User: Here are a target, the UPF0235 protein KDB31_10990 from Acidimicrobiales, and a 72-residue minibinder.

Target: MSEAVWAQQTDRGWVLRIRVQPSAGRSKVVGEHGGALKVRVAAPANEGKANAELVRFLAKTLGVSRGSVELVSGERSRDKAVAVQCDADAIQGLASDLRGR

Starting design: SSPLNAEIGWTIAMVAAKSGGDLREFRRKLRRKIRKLRKKGKVDERKVRRSMRRGRRYMRREARRKAAAAAQ

Here is the predicted structure of the unmutated complex.
């Protein structure tokens, strides 16, 4: 299994290293940045709006419920750690899409 | 934020996620790793405290989820 530098497997899923760009027109994964997955979010940085949009977007992208996605670190930072209860196939698929770009 | 402060947040999250809800193990591993990071440069102690608080909260939630799953 290919190992993405931005994802580490845990007992219940994965922890992702995320670098967030707020205030985008659309939420999307844009690539890798310094060992993190770079993600644009369609929400401003203030009052937790970017955090809520990141959680919604990752859940949709990885095919899991919002309750399966949890911000563990970086609530007030663009450098975030996010725990996700998802299959390795979801992580692998996202990593493969980034390599194909 | 600085690369060192980003690494602190990541380190705490990883230790929390891998400690399985065991607070004693979390504290033991985290003290060692944070000591190493402090040797690399000046750390923002407010960010360390904030990250530790969030890591402990995450671990307590995981412990509750494990307990709930075992009861089913």
């Amino acid at each position: 299994m290919s190992e993405a530098v931005w994802a580490q497997q845990t007992d219940r899923g994965w922890v992702l290293r995320i670098r967030v760009q707020p205030s985008a027109g659309r939420s999307k994964v844009v690539g890798e940045h310094g060992g993190a997955l770079k993600v644009r979010v369609a929400a401003p940085a203030n009052e937790g709006k970017a955090n809520a949009e990141l959680v919604r977007f990752l859940a949709k992208t990885l095919g899991v419920s919002r309750g399966s996605v949890e911000l563990v670190s970086g609530e007030r930072s663009r450098d975030k750690a996010v725990a996700v209860q998802c299959d390795a196939d979801a992580i692998q698929g996202l990593a493969s899409d980034l390599r194909g770009r | 934020s600085s690369p060192l402060n980003a690494e602190i947040g990541w380190t705490i999250a990883m230790v929390a996620a891998k400690s399985g809800g065991d607070l004693r193990e979390f504290r033991r591993k985290l003290r060692r790793k944070i000591r190493k990071l402090r040797k690399k440069g000046k750390v923002d102690e407010r960010k360390v405290r904030r990250s530790m608080r969030r890591g402990r909260r995450y671990m307590r939630r995981e412990a509750r989820r494990k307990a709930a799953a075992a009861a089913q």

How does the design sit?

Reply: Its first and third helices lie against the target's strands and neighboring loops. Helix 1 covers the area around target Val15, Arg17 and Ala81, while helix 3 runs past target Arg12, Glu70 and Glu75. All structures and outcomes here are computational predictions about the interface, not measurements.

User: The first candidate is Y58V/R61K, in helix 3. Binder Tyr58 packs on target Glu70, Val72 and Ala83, and binder Arg61 forms a salt bridge with that glutamate. What happens?

Reply: The pair is computed to be unfavorable, with no reliable placement on the target. Valine probably cannot span the ring's patch, and lysine may pair less well than arginine, but either change could be responsible.

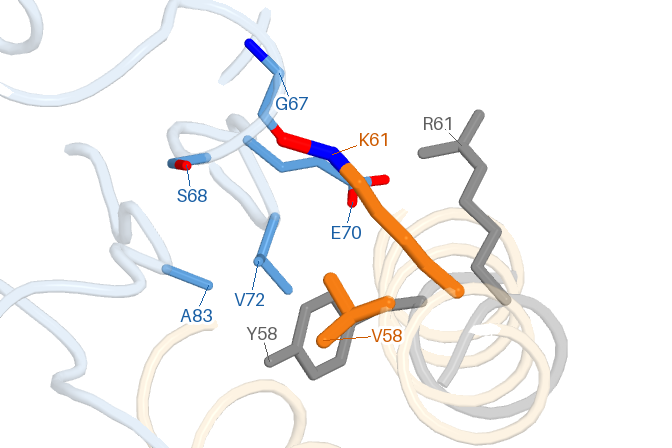
Y58V/R61K near target Glu70, Val72 and Ala83, with old side chains gray, new ones orange and target residues blue. Dashes in these pictures mark polar contacts in a single prediction; the text follows the consensus of the predictions, so the two can differ.

User: What about W10E? In helix 1, Trp10 rests on target Val15, Leu16, Arg17 and Ala81.

Reply: It is computed to be strongly unfavorable, and no convincing pose emerges. Glutamate could in principle pair with the arginine, but it likely leaves a largely nonpolar patch uncovered.

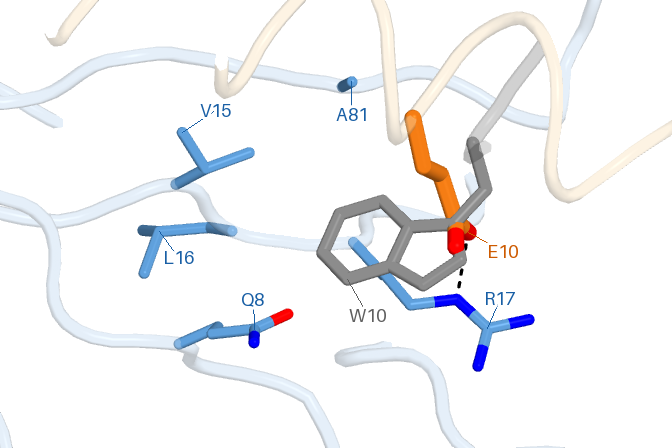
W10E with target Gln8, Val15, Leu16, Arg17 and Ala81.

User: Arg65, in helix 3, bridges to target Glu70 and packs against target Arg12 despite their like charges. How does R65D fare?

Reply: The computed effect is unfavorable, and the binder's position becomes uncertain. Aspartate removes the clash of positive charges, but it also gives up the bridge to Glu70, which may matter more.

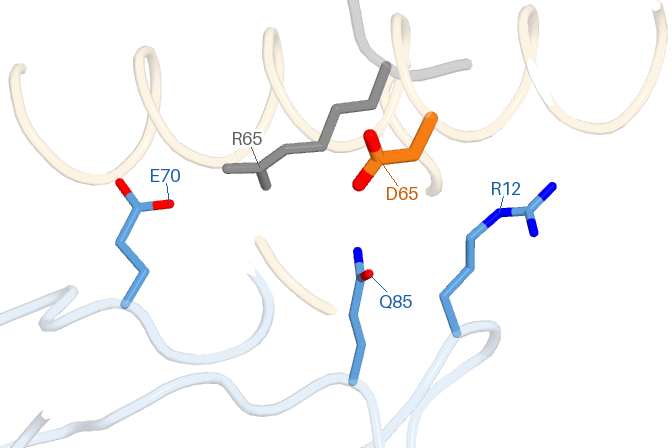
R65D beside target Arg12, Glu70 and Gln85.

User: And E62I? Binder Glu62 packs and forms a salt bridge with target Arg12, though it lies near the like-charged target Glu70.

Reply: This change is computed to be unfavorable, leaving no dependable pose. Isoleucine cannot offset the arginine's charge, so the lost pairing is a plausible cause.

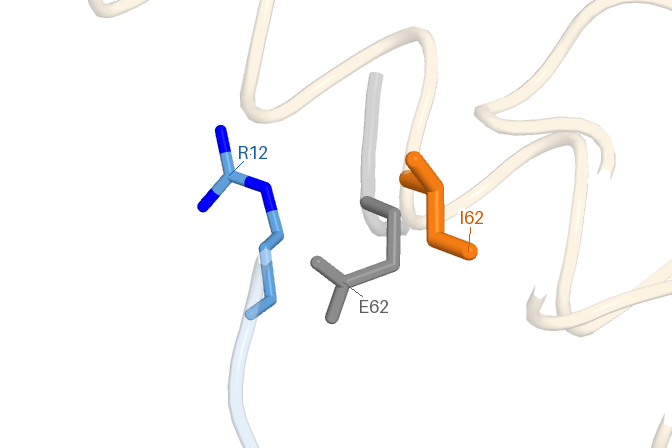
E62I next to target Arg12.

User: In helix 1, Glu7 makes a salt bridge with target Arg17. What does E7A do?

Reply: Alanine there is computed to be unfavorable, and the complex is no longer predicted with confidence. Although alanine suits helices, it has neither the reach nor the charge that seems useful beside this arginine.

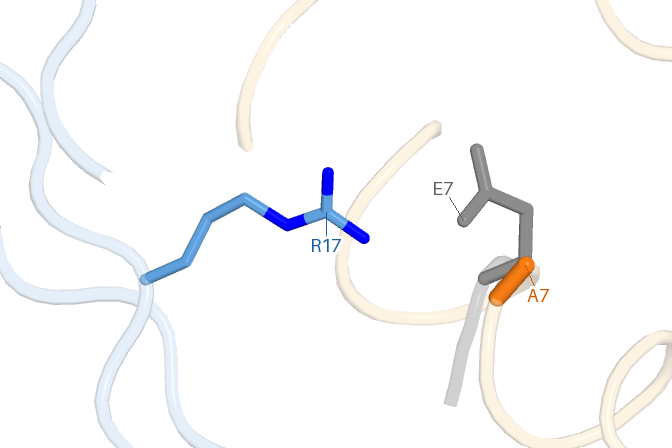
E7A near target Arg17.

User: Next is R54Y/M59V, in helix 3. Arg54 packs on target Glu75 and bridges to it, while Met59 has no consistent contact with the target.

Reply: Together they are computed to be favorable, and this candidate becomes the parent sequence. Binder Tyr54 still packs on Glu75, without the salt bridge, and Val59 stays out of contact. The ring may offer a better packing surface along this loop, or valine may affect the binder's own fold; their contributions cannot be separated.

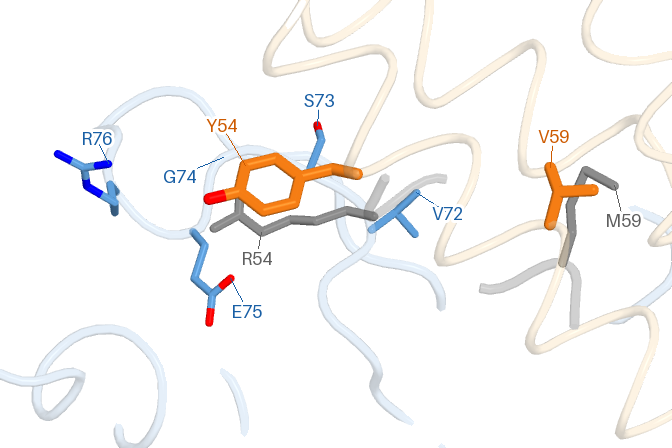
R54Y/M59V with the target stretch from Val72 to Arg76.

User: On that parent sequence, what about W10Q? Binder Trp10 still covers target Val15, Leu16, Arg17 and Ala81.

Reply: The prediction is strongly unfavorable, with no trustworthy pose. Glutamine is neutral, so the trouble with glutamate probably goes beyond charge: both lack tryptophan's broad, flat surface.

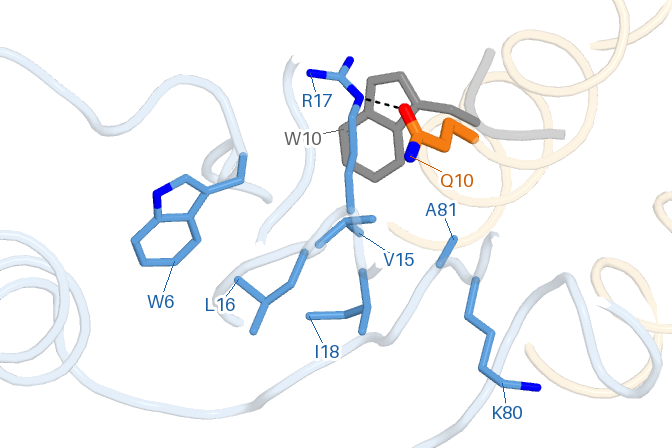
W10Q among target residues including Val15, Leu16, Arg17 and Ala81.

User: Met14, one turn along helix 1, packs on target Gln8 and Val15. How does M14L compare?

Reply: It is computed to be strongly favorable and joins R54Y/M59V in the parent sequence. Leu14 packs only on Gln8, and binder Tyr54 gains contact with target Ser73. Hydrogen bonds disappear between the binder's Gly9 backbone and Ser73, and between binder Lys18 and Gln8. These contacts do not explain so large a gain, though leucine's lower flexibility may help.

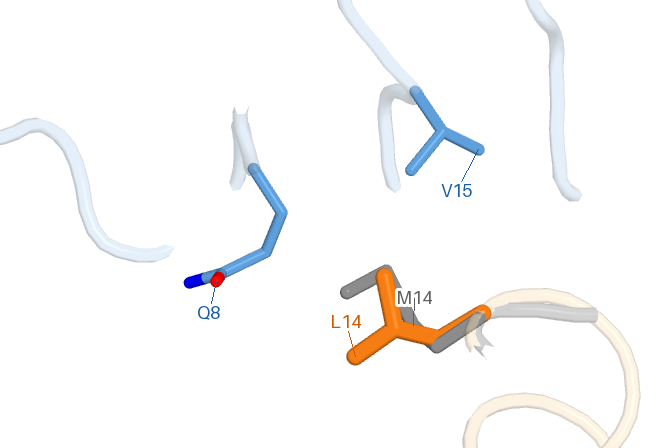
M14L beside target Gln8 and Val15.

User: With Leu14 in place, what does W10E do to the tryptophan's seat on target Val15, Leu16, Arg17 and Ala81?

Reply: Again the change is computed to be strongly unfavorable, and the binder finds no settled position. The neighboring leucine apparently cannot make up for the missing ring.

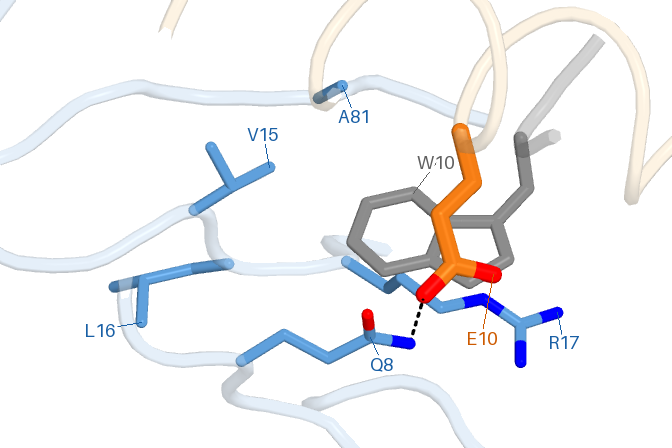
W10E in the Leu14 design, with target Val15, Leu16, Arg17 and Ala81.

User: And W10E/A13I? Besides Trp10 on that patch, it replaces binder Ala13, which only grazes target Val72, Ser73 and Ala81.

Reply: This combination is also computed to be strongly unfavorable, without a credible pose. Added nonpolar bulk nearby does not rescue the candidate. Since W10E alone is so costly, little can be said about isoleucine itself.

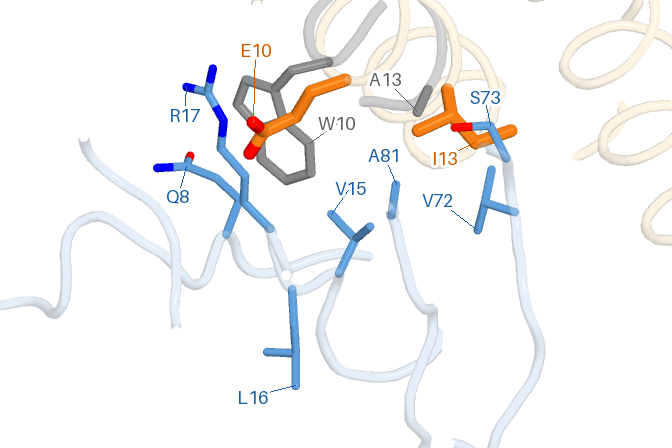
W10E/A13I laid onto the earlier design's pose, near target Val15, Arg17, Val72 and Ala81.

User: What about R65Q? Binder Arg65 still lies against target Arg12 and pairs with target Glu70.

Reply: Glutamine is computed to be strongly unfavorable. It hydrogen-bonds to Arg12 but loses the Glu70 bridge. Binder Ala6 and Trp10 pick up packing on target Asp79 and Gln8, respectively, while binder Tyr54 leaves target Ser73. The new hydrogen bond seems a poor trade for the charge pair.

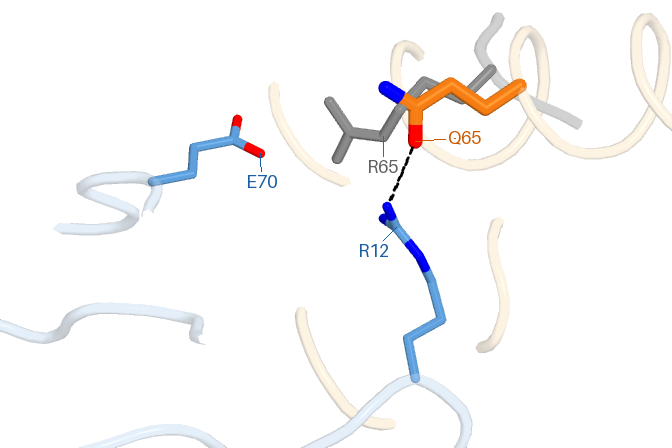
R65Q with target Arg12 and Glu70.

User: Then how does R65E do, reversing the charge that sits by target Arg12 and Glu70?

Reply: The computed outcome is strongly unfavorable. Glu65 forms a salt bridge with Arg12, and binder Trp10 gains target Gln8. However, the Glu70 bridge goes, as do binder Tyr54's packing on target Ser73 and binder Arg57's bridge to target Glu75. Aspartate, glutamine and glutamate all lack a positive charge for Glu70, which suggests that this is the arginine's main job.

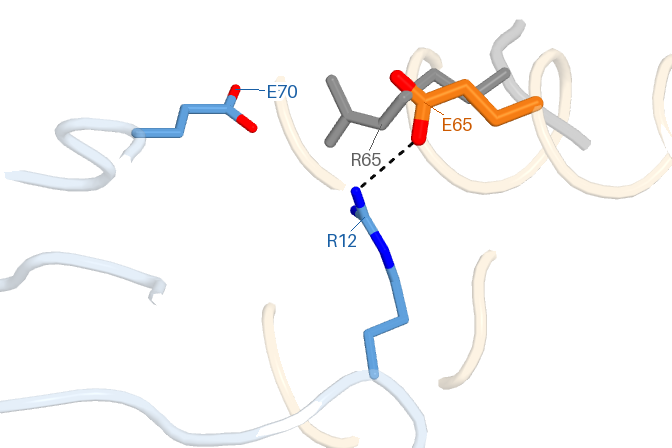
R65E with target Arg12 and Glu70.

User: Back in helix 1, Leu14 packs on target Gln8. What comes of L14D?

Reply: It is computed to be strongly unfavorable. Asp14 keeps Gln8 and bridges to target Arg17, but binder Glu7 loses its own bridge to that arginine. Binder Trp10 shifts off target Val15 and Leu16 and touches target Ala36. Binder Ala6 meets target Asp79, and the binder's Gly9 backbone bonds to target Ser73 again. Aspartate appears to compete for the arginine and unsettle the tryptophan.

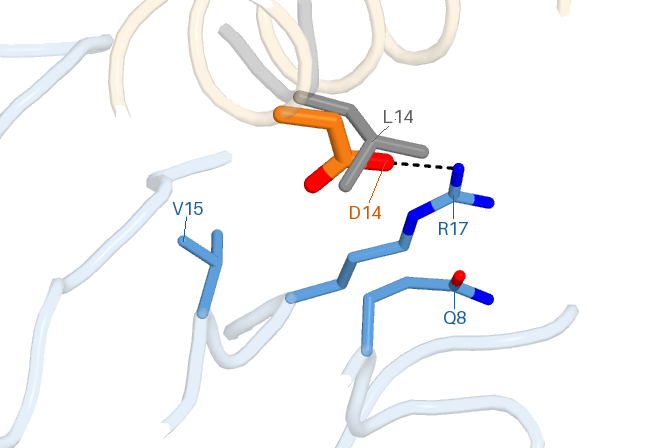
L14D near target Gln8, Val15 and Arg17.

User: Consider W10M/E62Y. Binder Trp10 sits on target Val15, Leu16, Arg17 and Ala81, and binder Glu62 packs and pairs with target Arg12.

Reply: The two together are computed to be strongly unfavorable, and no pose stands out. Methionine is nonpolar but narrower than tryptophan, and tyrosine cannot form the salt bridge. Both positions have been sensitive before, so neither can take the blame alone.

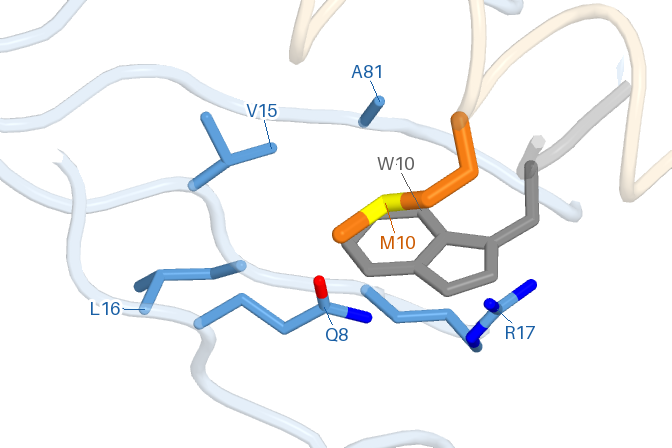
W10M with target Gln8, Val15, Leu16, Arg17 and Ala81.

User: What about W10Q on the present parent sequence, with Trp10 on the same patch around target Val15 and Ala81?

Reply: As before, it is computed to be strongly unfavorable, with the binder's placement unresolved. A polar amide seems unable to stand in for the ring, whether binder position 14 holds methionine or leucine.

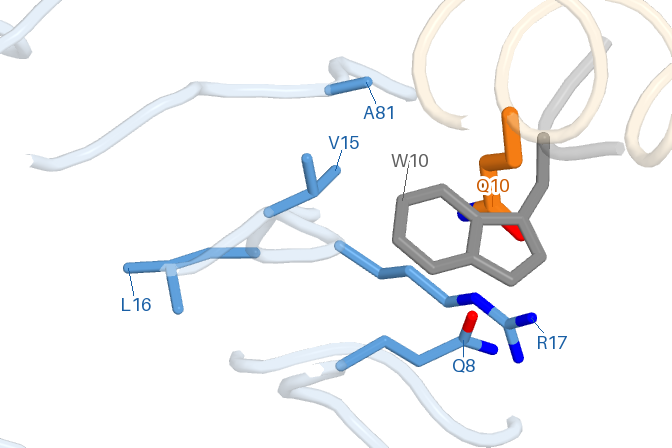
W10Q in the Leu14 design, with target Val15, Leu16, Arg17 and Ala81.

User: Ser51, in helix 3, makes no lasting contact with the target. What does S51D do?

Reply: This change is computed to be favorable and is kept in the parent sequence. Asp51 packs on target Ser73 and hydrogen-bonds to the backbone of target Gly74. In binder helix 1, Ala6 gains target Asp79, Trp10 gains target Gln8, and Gly9 regains its backbone bond to Ser73. Binder Tyr54 leaves Ser73, and binder Arg57 loses its bridge to target Glu75. A short carboxylate is well suited to accepting a backbone hydrogen bond, which may anchor helix 3 to this loop.

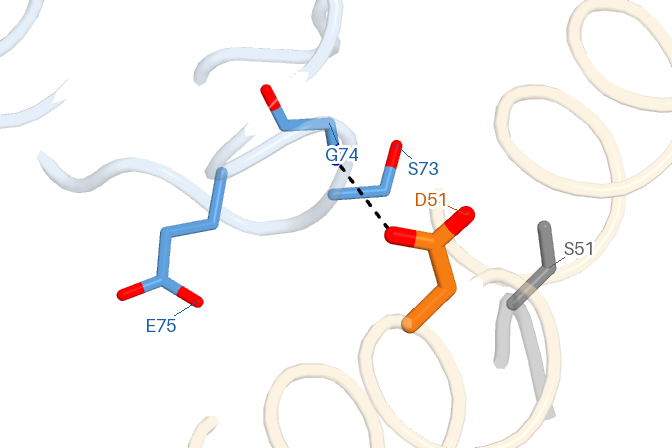
S51D beside target Ser73, Gly74 and Glu75.

User: Which design comes out best overall?

Reply: The one carrying M14L/S51D/R54Y/M59V. It is computed to be much more favorable than the start, with a confidently predicted interface.

Final design: SSPLNAEIGWTIALVAAKSGGDLREFRRKLRRKIRKLRKKGKVDERKVRRDMRYGRRYVRREARRKAAAAAQ

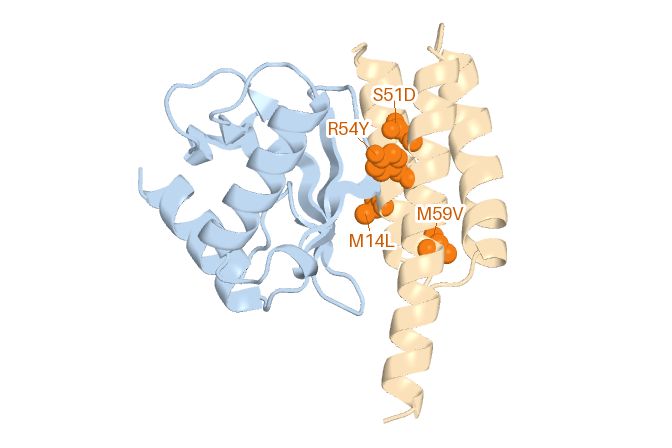
The whole final complex, with the target pale blue, the binder pale orange and side chains that differ from the start as orange spheres.

User: So what does this target want from a binder?

Reply: The predictions favor a nonpolar center bordered by matched charges. In helix 1, that means a broad aromatic, Trp10, over target Val15, Leu16, Arg17 and Ala81, with acidic Glu7 paired to Arg17. Binder position 14, by target Gln8, does best with leucine among the residues tried.

In helix 3, they favor acidic Glu62 facing target Arg12 and basic Arg65 facing target Glu70. Binder Tyr58, over target Val72 and Ala83, and binder Arg61, also paired with Glu70, look worth keeping, though they are only changed together. At the target's Gly74 and Glu75 loop, binder Asp51 supplies a hydrogen-bond acceptor. Binder Tyr54 packs on Glu75 and, in the final design, hydrogen-bonds to it, although its benefit is never separated from that of Val59.

The predictions argue against small or polar replacements for the tryptophan, aspartate at binder position 14, and removing the charges at binder positions 7, 62 and 65. A new salt bridge is no guarantee of better predicted binding when it costs an existing one or disturbs the packing nearby.